The target is a DUF7344 domain-containing protein from Halorussus, and the sequence used may cover just one domain of it.

Target sequence: MGSPDTSRLNEAFGLLKNPRRRYVLYHLRNESRSTDLDALGRHVAAWETGTTVSEVSDESVKPVQTSLFHTHLPKLDDAGLVTYEPETGAVEFEGTDLVGRFLDETAEYEYNTGVVAD

Starting design, a 93-residue minibinder: NRRLNRILWDLAKRGRRAVEAILARIAAADPDFDADEYDDEIEELHNKYMLRIRSYIENNPNPDPRRIDELFRRAVYRVEYELRRIIRRRRRA

This is the structural model for those sequences.
Amino acid sequence: MGSPDTSRLNEAFGLLKNPRRRYVLYHLRNESRSTDLDALGRHVAAWETGTTVSEVSDESVKPVQTSLFHTHLPKLDDAGLVTYEPETGAVEFEGTDLVGRFLDETAEYEYNTGVVAD
Amino acid sequence: NRRLNRILWDLAKRGRRAVEAILARIAAADPDFDADEYDDEIEELHNKYMLRIRSYIENNPNPDPRRIDELFRRAVYRVEYELRRIIRRRRRA
């Protein structure tokens, strides 16, 4: 294994390689630092389908919420980037300095290149 | 139900860690393995089997922890089995 700094860098890239996880982190960091799984799932599904939170179908939201609960939130929670409270469904952004710096760069690239709408 | 939500979240965390353990074992045995090539398949398989356990928990007012553990072990085995099948098939294509 490489140096501890290399391992932390590789972990951060692993967390950020998935576009759904990047969007989750952008949303939590910039729009709603404290939200819940139901609301978060609607925002992600709306983003992925190119529609609004009010127009996104429950049919589109349900698989997103499943994936957030079983795949993405556990990864983010284990890494200390978010805290999920199962009794309330609350999702809180914790962040780290390293990941925050990378999110600034990836958001600029995605929003400024037309990959993600501004 | 607060207790049910706690059980489901503990299961979700255990499931994610079990998948990571599967991937580590495959990577250790295969220097050409790249988990990133299989992200969608891994997510789909994991969600499929976790939803089956979730169904048991949600349909049982007093879910038995030993039954949950049994279902979980079966799910982990099946995720690994199906993932290894997918890897073999793609490498032949």

The binder meets the target with its first two helices. On helix 1, R2, N5 and R6 lie against the target's P86 and E87, while L8, W9 and A12 cover the area around target F69. Binder K13 and R17 form salt bridges with target D77 and D78. On helix 2, D36 and D39 pair with target K17, E43 pairs with target R20, and H46, N47, M50 and L51 line the target helix bearing T66 and H70.

All structures and binding effects described here are computed, and none is measured. Each candidate is made from, and compared with, the best design so far, called the template. Mutations always refer to binder residues.

## Candidate 1: E43->P

Swapping in E43->P gives a much weaker predicted binder. The helix 2 glutamate forms a salt bridge with target R20 and a hydrogen bond to S67, whereas proline only rests against T71. Binder A12 also loses contact with target H70. Proline has no charge and no backbone NH, so it probably both removes the polar links and strains the helix. The starting design remains the template.

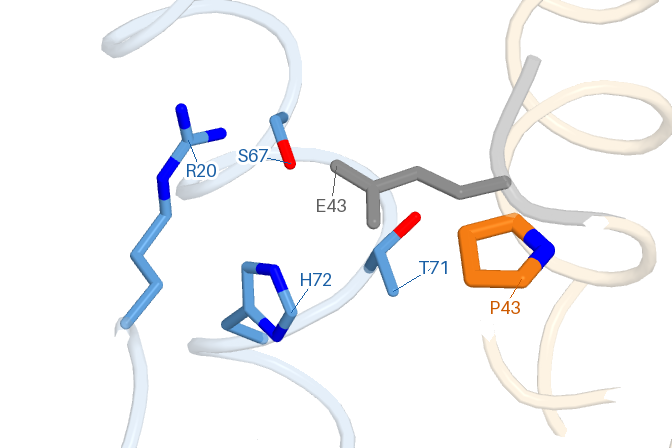
E43->P near target R20, S67, T71 and H72; in the close-ups the old side chain is gray, the new one orange and target residues blue. Throughout, dashed lines are the polar contacts of just the one model drawn; only those that persist from model to model count as bonds in the text.

## Candidate 2: H46->I

H46->I is a predicted gain for binding. The helix 2 histidine lies against target H70 and hydrogen-bonds to its backbone, and isoleucine keeps only the packing. Elsewhere, binder K13 gains packing against target D78, and binder N47 a hydrogen bond to target S67. A compact nonpolar side chain may fit H70 well enough to outweigh the lost bond. This candidate becomes the template.

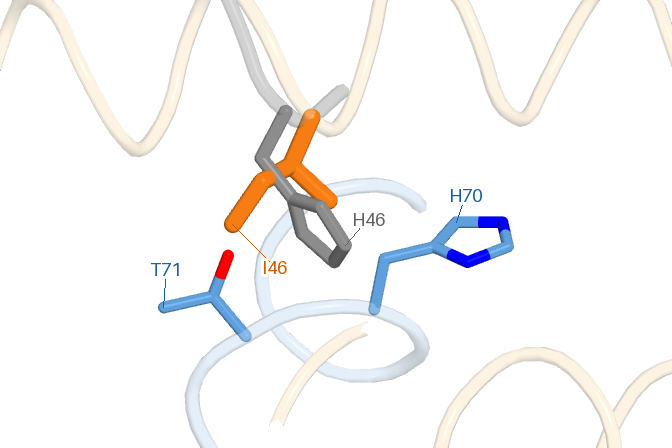
H46->I beside target H70 and T71.

## Candidate 3: E80->D

The E80->D variant does essentially nothing to modelled binding. Position 80 is on helix 3, where neither acid makes lasting contact with the target, so shortening the side chain leaves the interface as it was. The mutation is not kept.

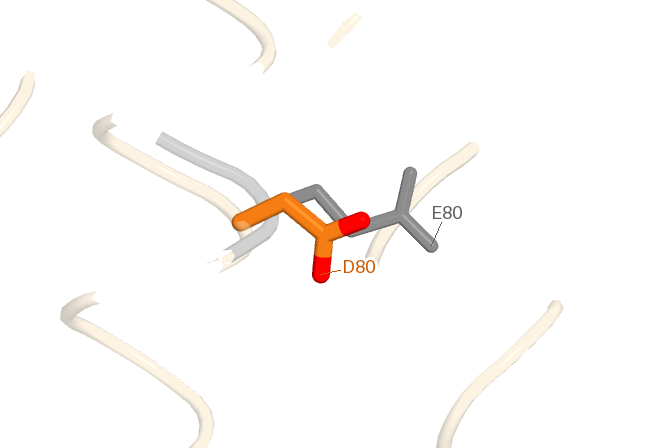
E80->D, with no target residue near enough to draw.

## Candidate 4: L8->V, K13->V, D36->Q and I46->L

With L8->V, K13->V, D36->Q and I46->L, predicted affinity worsens sharply. On helix 1, V8 still meets target F69, but V13 gives up the lysine's salt bridges to D77 and D78 and only grazes P74. On helix 2, Q36 trades a salt bridge with target K17 for a backbone hydrogen bond, and L46 only brushes H70 and T71. Lost charge pairing and looser packing may both contribute, but their shares cannot be separated. The template stands.

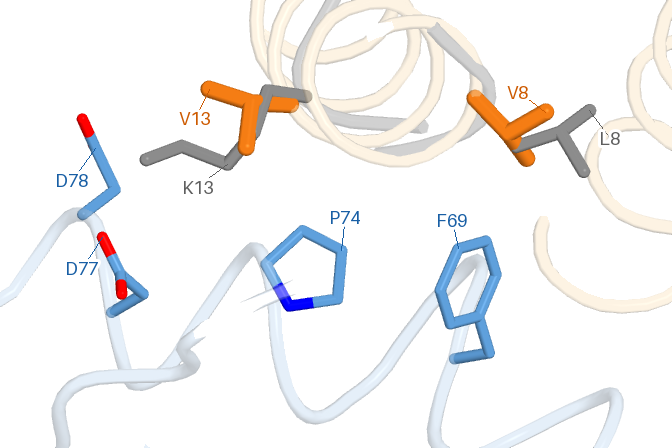
K13->V and L8->V with target F69, P74, D77 and D78.

## Candidate 5: W9->E

Swap in W9->E and the binder is predicted to end up far weaker. The helix 1 tryptophan nestles among target F69, L73, P74, D77, Y84 and P86. With glutamate, the complex cannot be modelled reliably, so its new contacts are unknown. A small acid is likely a poor match for a mostly nonpolar site that already has an aspartate at its edge. W9 is retained.

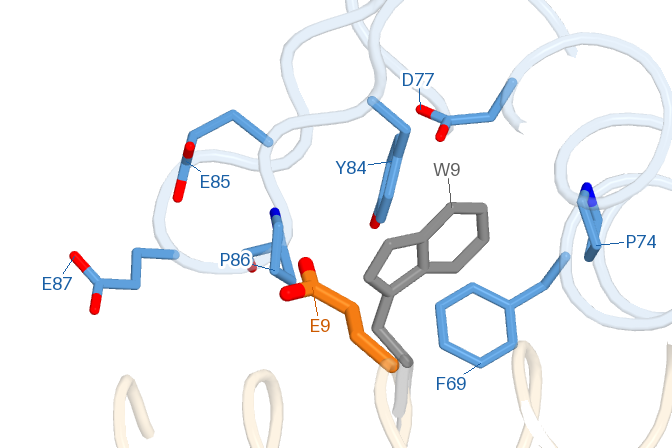
W9->E, laid onto the earlier design's pose, with target F69, P74, D77, Y84, E85, P86 and E87.

## Candidate 6: M50->F

M50->F is a computed loss for binding. Methionine on helix 2 sits against target H70, which phenylalanine hardly reaches. Binder E43 gains contact with target H72, but binder D36 loses its salt bridge to K17 and binder N47 its hydrogen bond to S67. The flexible methionine may adapt to H70 in a way that a rigid ring cannot. The template keeps M50.

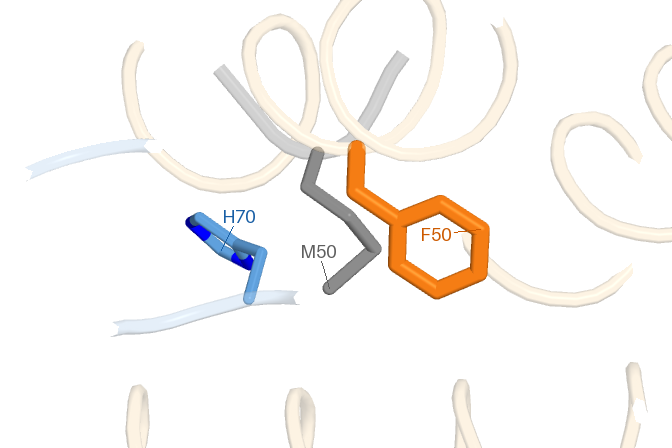
M50->F next to target H70.

## Candidate 7: L4->R, R16->H, D39->E and E43->D

Relative to the template, the variant with L4->R, R16->H, D39->E and E43->D improves predicted binding. On helix 1, position 4 has no stable target contact in either form. H16 keeps the arginine's packing against target P74, K75 and D78, dropping a salt bridge to D78 but putting less positive charge beside K75.

On helix 2, D39 only skims target K17 in the template, while the longer E39 forms a salt bridge with R21. The shorter D43 gives up target R20 and H72 and hydrogen-bonds to S67 and T71. Binder N47 gains a hydrogen bond to target H70, and binder K13 loses most of its contacts. The rearranged polar network plausibly helps, though no mutation can be credited alone. All four are carried into the new template.

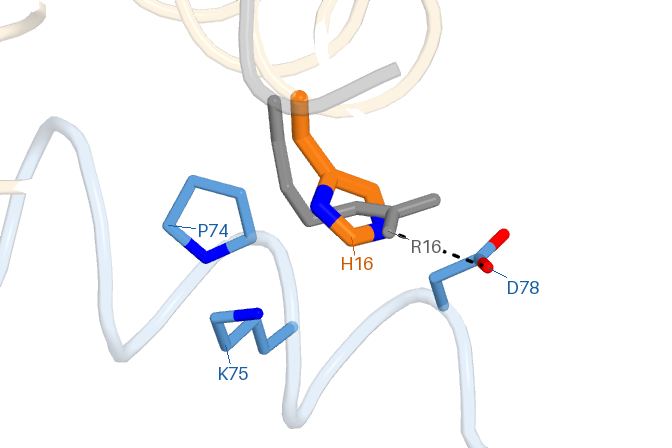
R16->H against target P74, K75 and D78.

## Candidate 8: N47->D

With N47->D, predicted affinity is maintained. The aspartate is close to asparagine in shape, and it likewise contacts target T66 and hydrogen-bonds to H70. Its helix 2 neighbour D43 loses its hydrogen bonds to target S67 and T71 at no evident net cost, which suggests that those bonds are not essential. The template is unchanged.

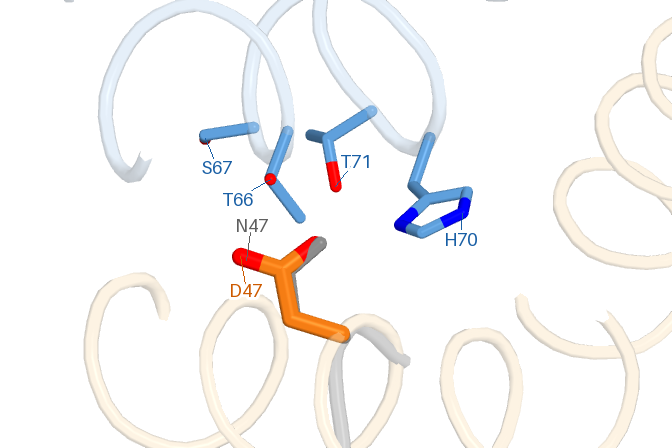
N47->D among target T66, S67, H70 and T71.

## Candidate 9: D10->R

Swapping in D10->R leaves the design binding much like the template in the model. Neither side chain at this helix 1 position consistently reaches the target. Binder K13 regains salt bridges to target D77 and D78 and contact with P74, while binder R6 loses contact with P86 and binder N47 its bond to H70. These indirect changes may cancel out, and the mutation is not adopted.

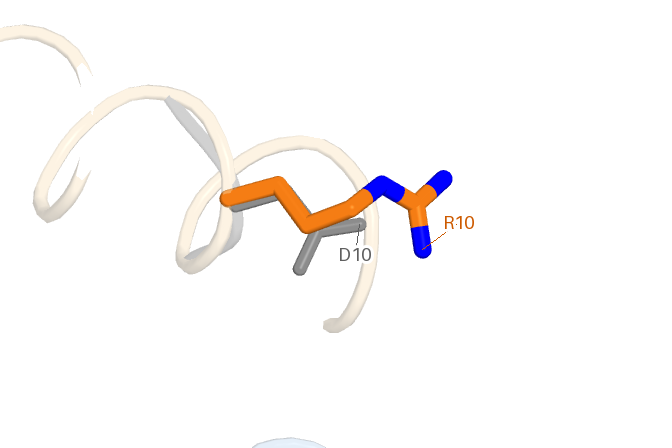
D10->R, with no target residue within drawing range.

## Candidate 10: R67->E

R67->E is predicted to be binding-neutral. This helix 3 position is off the interface before and after, which probably explains why even a charge reversal goes unnoticed. The template keeps R67.

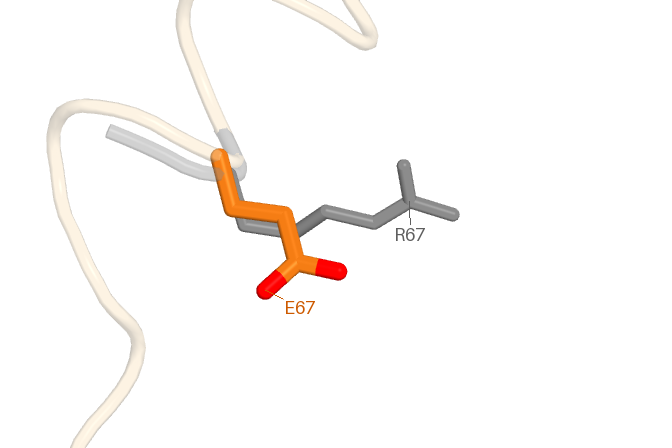
R67->E, with no target residue close enough to show.

## Candidate 11: L8->N, K13->E, E39->K and N47->A

The variant combining L8->N, K13->E, E39->K and N47->A greatly reduces predicted binding. No trustworthy pose emerges, so any explanation rests on the template's contacts. N8 puts a polar group where leucine covers target F69, and A47 cannot make asparagine's hydrogen bond to H70. E13 would place an acid near target D77, and K39 a base near target R21. Any of these could be harmful, and none is carried forward.

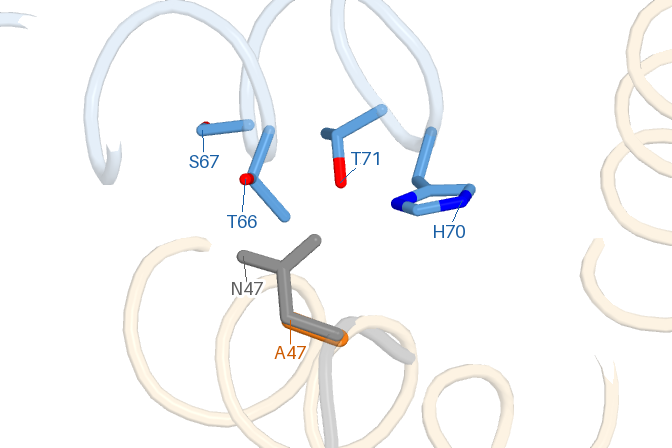
N47->A, overlaid on the earlier design's pose, with target T66, S67, H70 and T71.

## Candidate 12: R54->Y

With R54->Y, computed affinity worsens. In the template, this helix 2 arginine lies against target F69. Tyrosine keeps that contact and adds packing and a hydrogen bond to H70, and binder K13 gains a salt bridge to target D77. However, binder A12 and N47 lose their own links to H70. The ring may be displacing better partners there, so extra contacts at one residue need not help the whole interface. R54 stays.

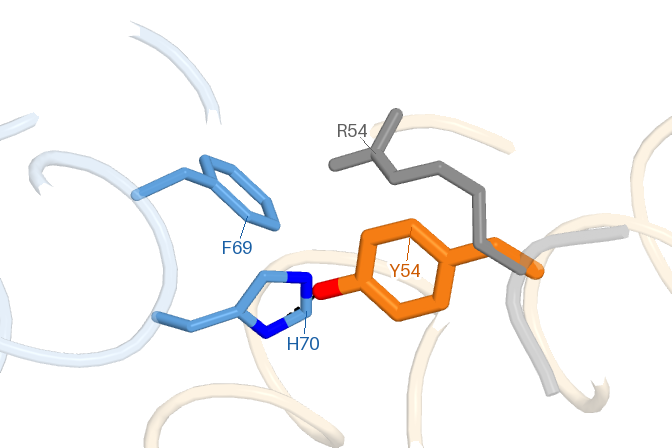
R54->Y beside target F69 and H70.

## Candidate 13: R2->A

Swap in R2->A and predicted binding stays level with the template. At the start of helix 1, arginine touches target E87 without forming a salt bridge, and alanine touches it too. The long, charged side chain therefore seems to add little. The template is retained.

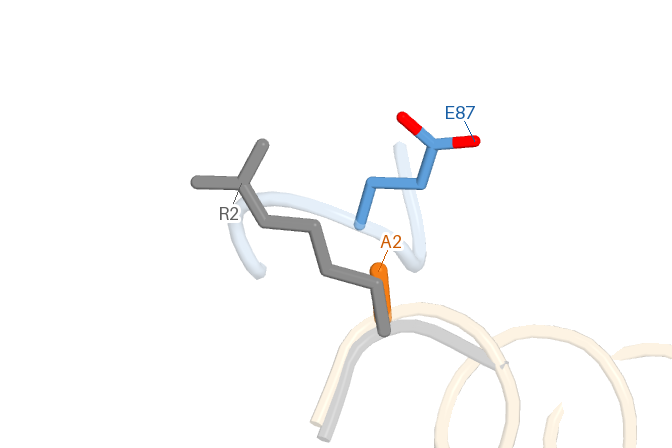
R2->A next to target E87.

## Candidate 14: R2->Y

R2->Y is neutral for modelled binding. Tyrosine rests on target E87 just as arginine and alanine do. With basic, small and aromatic side chains all faring alike, position 2 appears to be a tolerant edge of the interface. This mutation is not kept either.

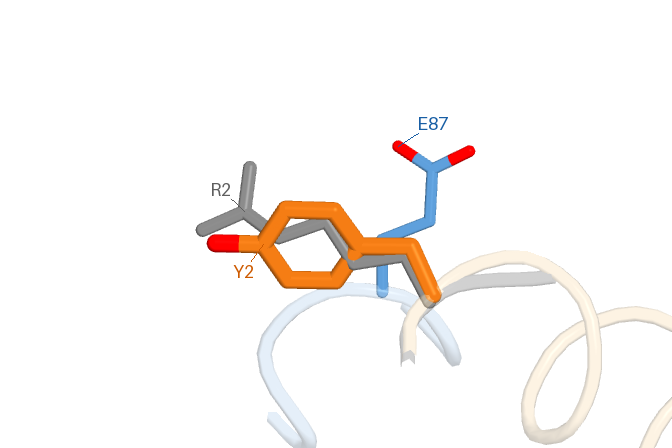
R2->Y next to target E87.

## Candidate 15: R6->Y, A12->L, N47->H and L51->F

The variant with R6->Y, A12->L, N47->H and L51->F lowers predicted binding steeply. On helix 1, Y6 keeps contact with target P86 but loses the salt bridge to E87, and L12 brings more bulk to alanine's spot against F69 and H70. On helix 2, H47 touches target H70 without asparagine's hydrogen bond, F51 loses leucine's contact with T66, and the unmutated I46 comes away from H70. Crowding around H70 is one possible cause, but no mutation is isolated. The template stands.

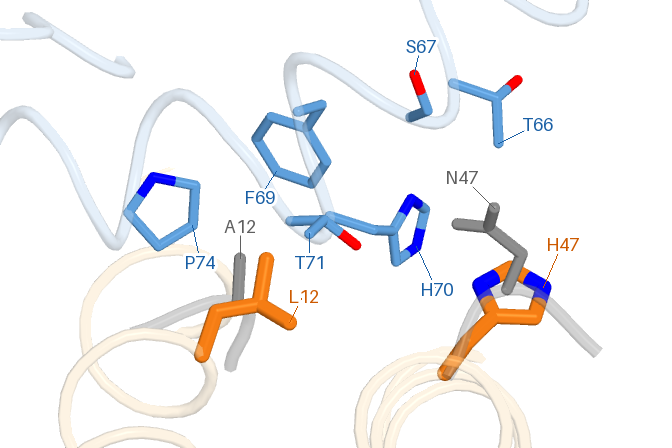
A12->L and N47->H with target T66, S67, F69, H70, T71 and P74.

## Candidate 16: W9->M

With W9->M, predicted affinity falls far below the template's. Methionine contacts target F69, P86 and E87 but loses the tryptophan's hold on L73, P74, D77 and Y84. The binder shifts position, forming some new helix 2 contacts while R2 and N5 on helix 1 leave the target's P86–E87 loop. Since both glutamate and methionine fare badly, the site seems to need the broad indole ring, and nonpolar character alone is not enough. W9 stays.

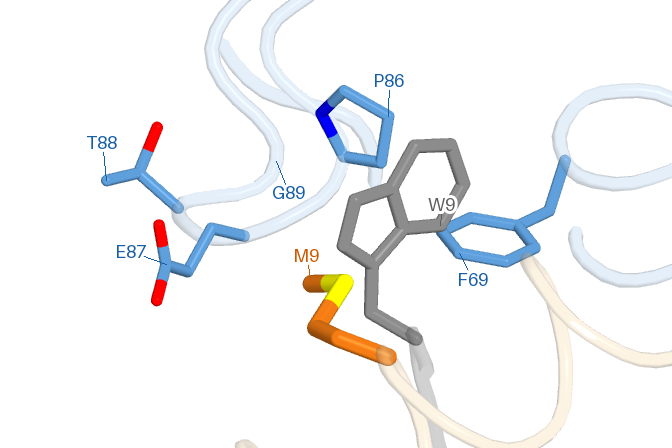
W9->M, with the old binder laid onto the new pose, near target F69, P86, E87, T88 and G89.

## Candidate 17: D43->E, N47->H, E80->H and L83->I

Swapping in D43->E, N47->H, E80->H and L83->I gives about the same predicted binding as the template. On helix 2, E43 keeps the hydrogen bond to target S67 and the packing on T71. H47 leaves T66 and H70 to touch S67 and take over the hydrogen bond to T71, while binder I46 loses contact with H70. Positions 80 and 83 on helix 3 remain away from the target. The polar contacts seem able to rearrange, and H47 is evidently tolerable in this combination. The template is unchanged.

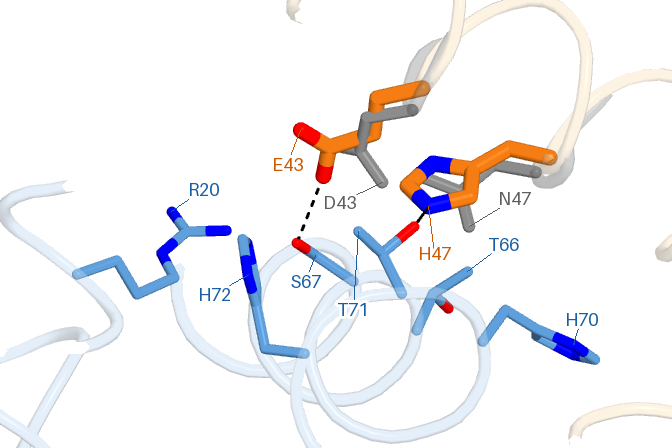
N47->H and D43->E with target R20, T66, S67, H70, T71 and H72.

## The final design and what the target favors

The best design overall is candidate 7, which carries L4->R, R16->H, D39->E, E43->D and H46->I. It is predicted to bind better than the starting design, and its interface is modelled with confidence.

Final sequence: NRRRNRILWDLAKRGHRAVEAILARIAAADPDFDADEYEDEIDELINKYMLRIRSYIENNPNPDPRRIDELFRRAVYRVEYELRRIIRRRRRA

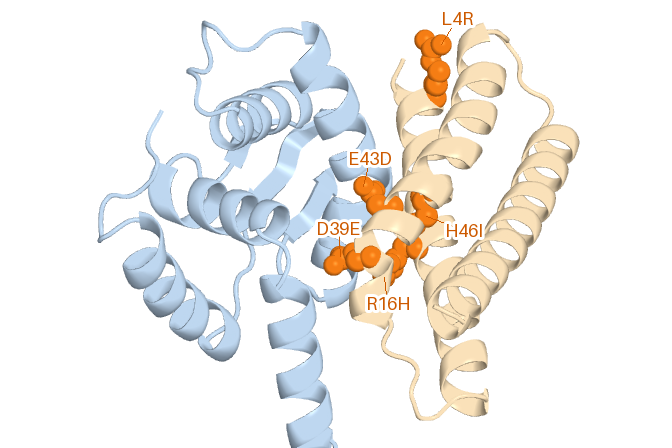
The whole final complex, with the target pale blue, the binder pale orange and side chains that differ from the start shown as orange spheres.

Most clearly, the predictions favor tryptophan at binder position 9, filling the site formed by target F69, L73, P74, D77, Y84 and P86. Around target F69 and H70, they favor isoleucine over histidine at binder position 46, methionine over phenylalanine at 50 and arginine over tyrosine at 54. Binder L8, A12 and L51 also seem worth keeping, although they are only ever changed in groups.

The polar rim is more flexible. The predictions favor an acid at binder position 43, facing target S67 and T71, and accept asparagine or aspartate at 47. Binder E39 paired with target R21 and binder H16 beside target P74 and K75 are supported only as part of a combination. The final model also retains binder N5 and R6 on the target's P86–E87 loop and binder R17 paired with target D78.

The changes to avoid are replacing W9, placing proline at 43, adding aromatic bulk at 50 or 54 and, less certainly, setting like charges against target R21 or D77. The mutations tried at binder positions 2, 10, 67 and 80 have little effect on predicted binding.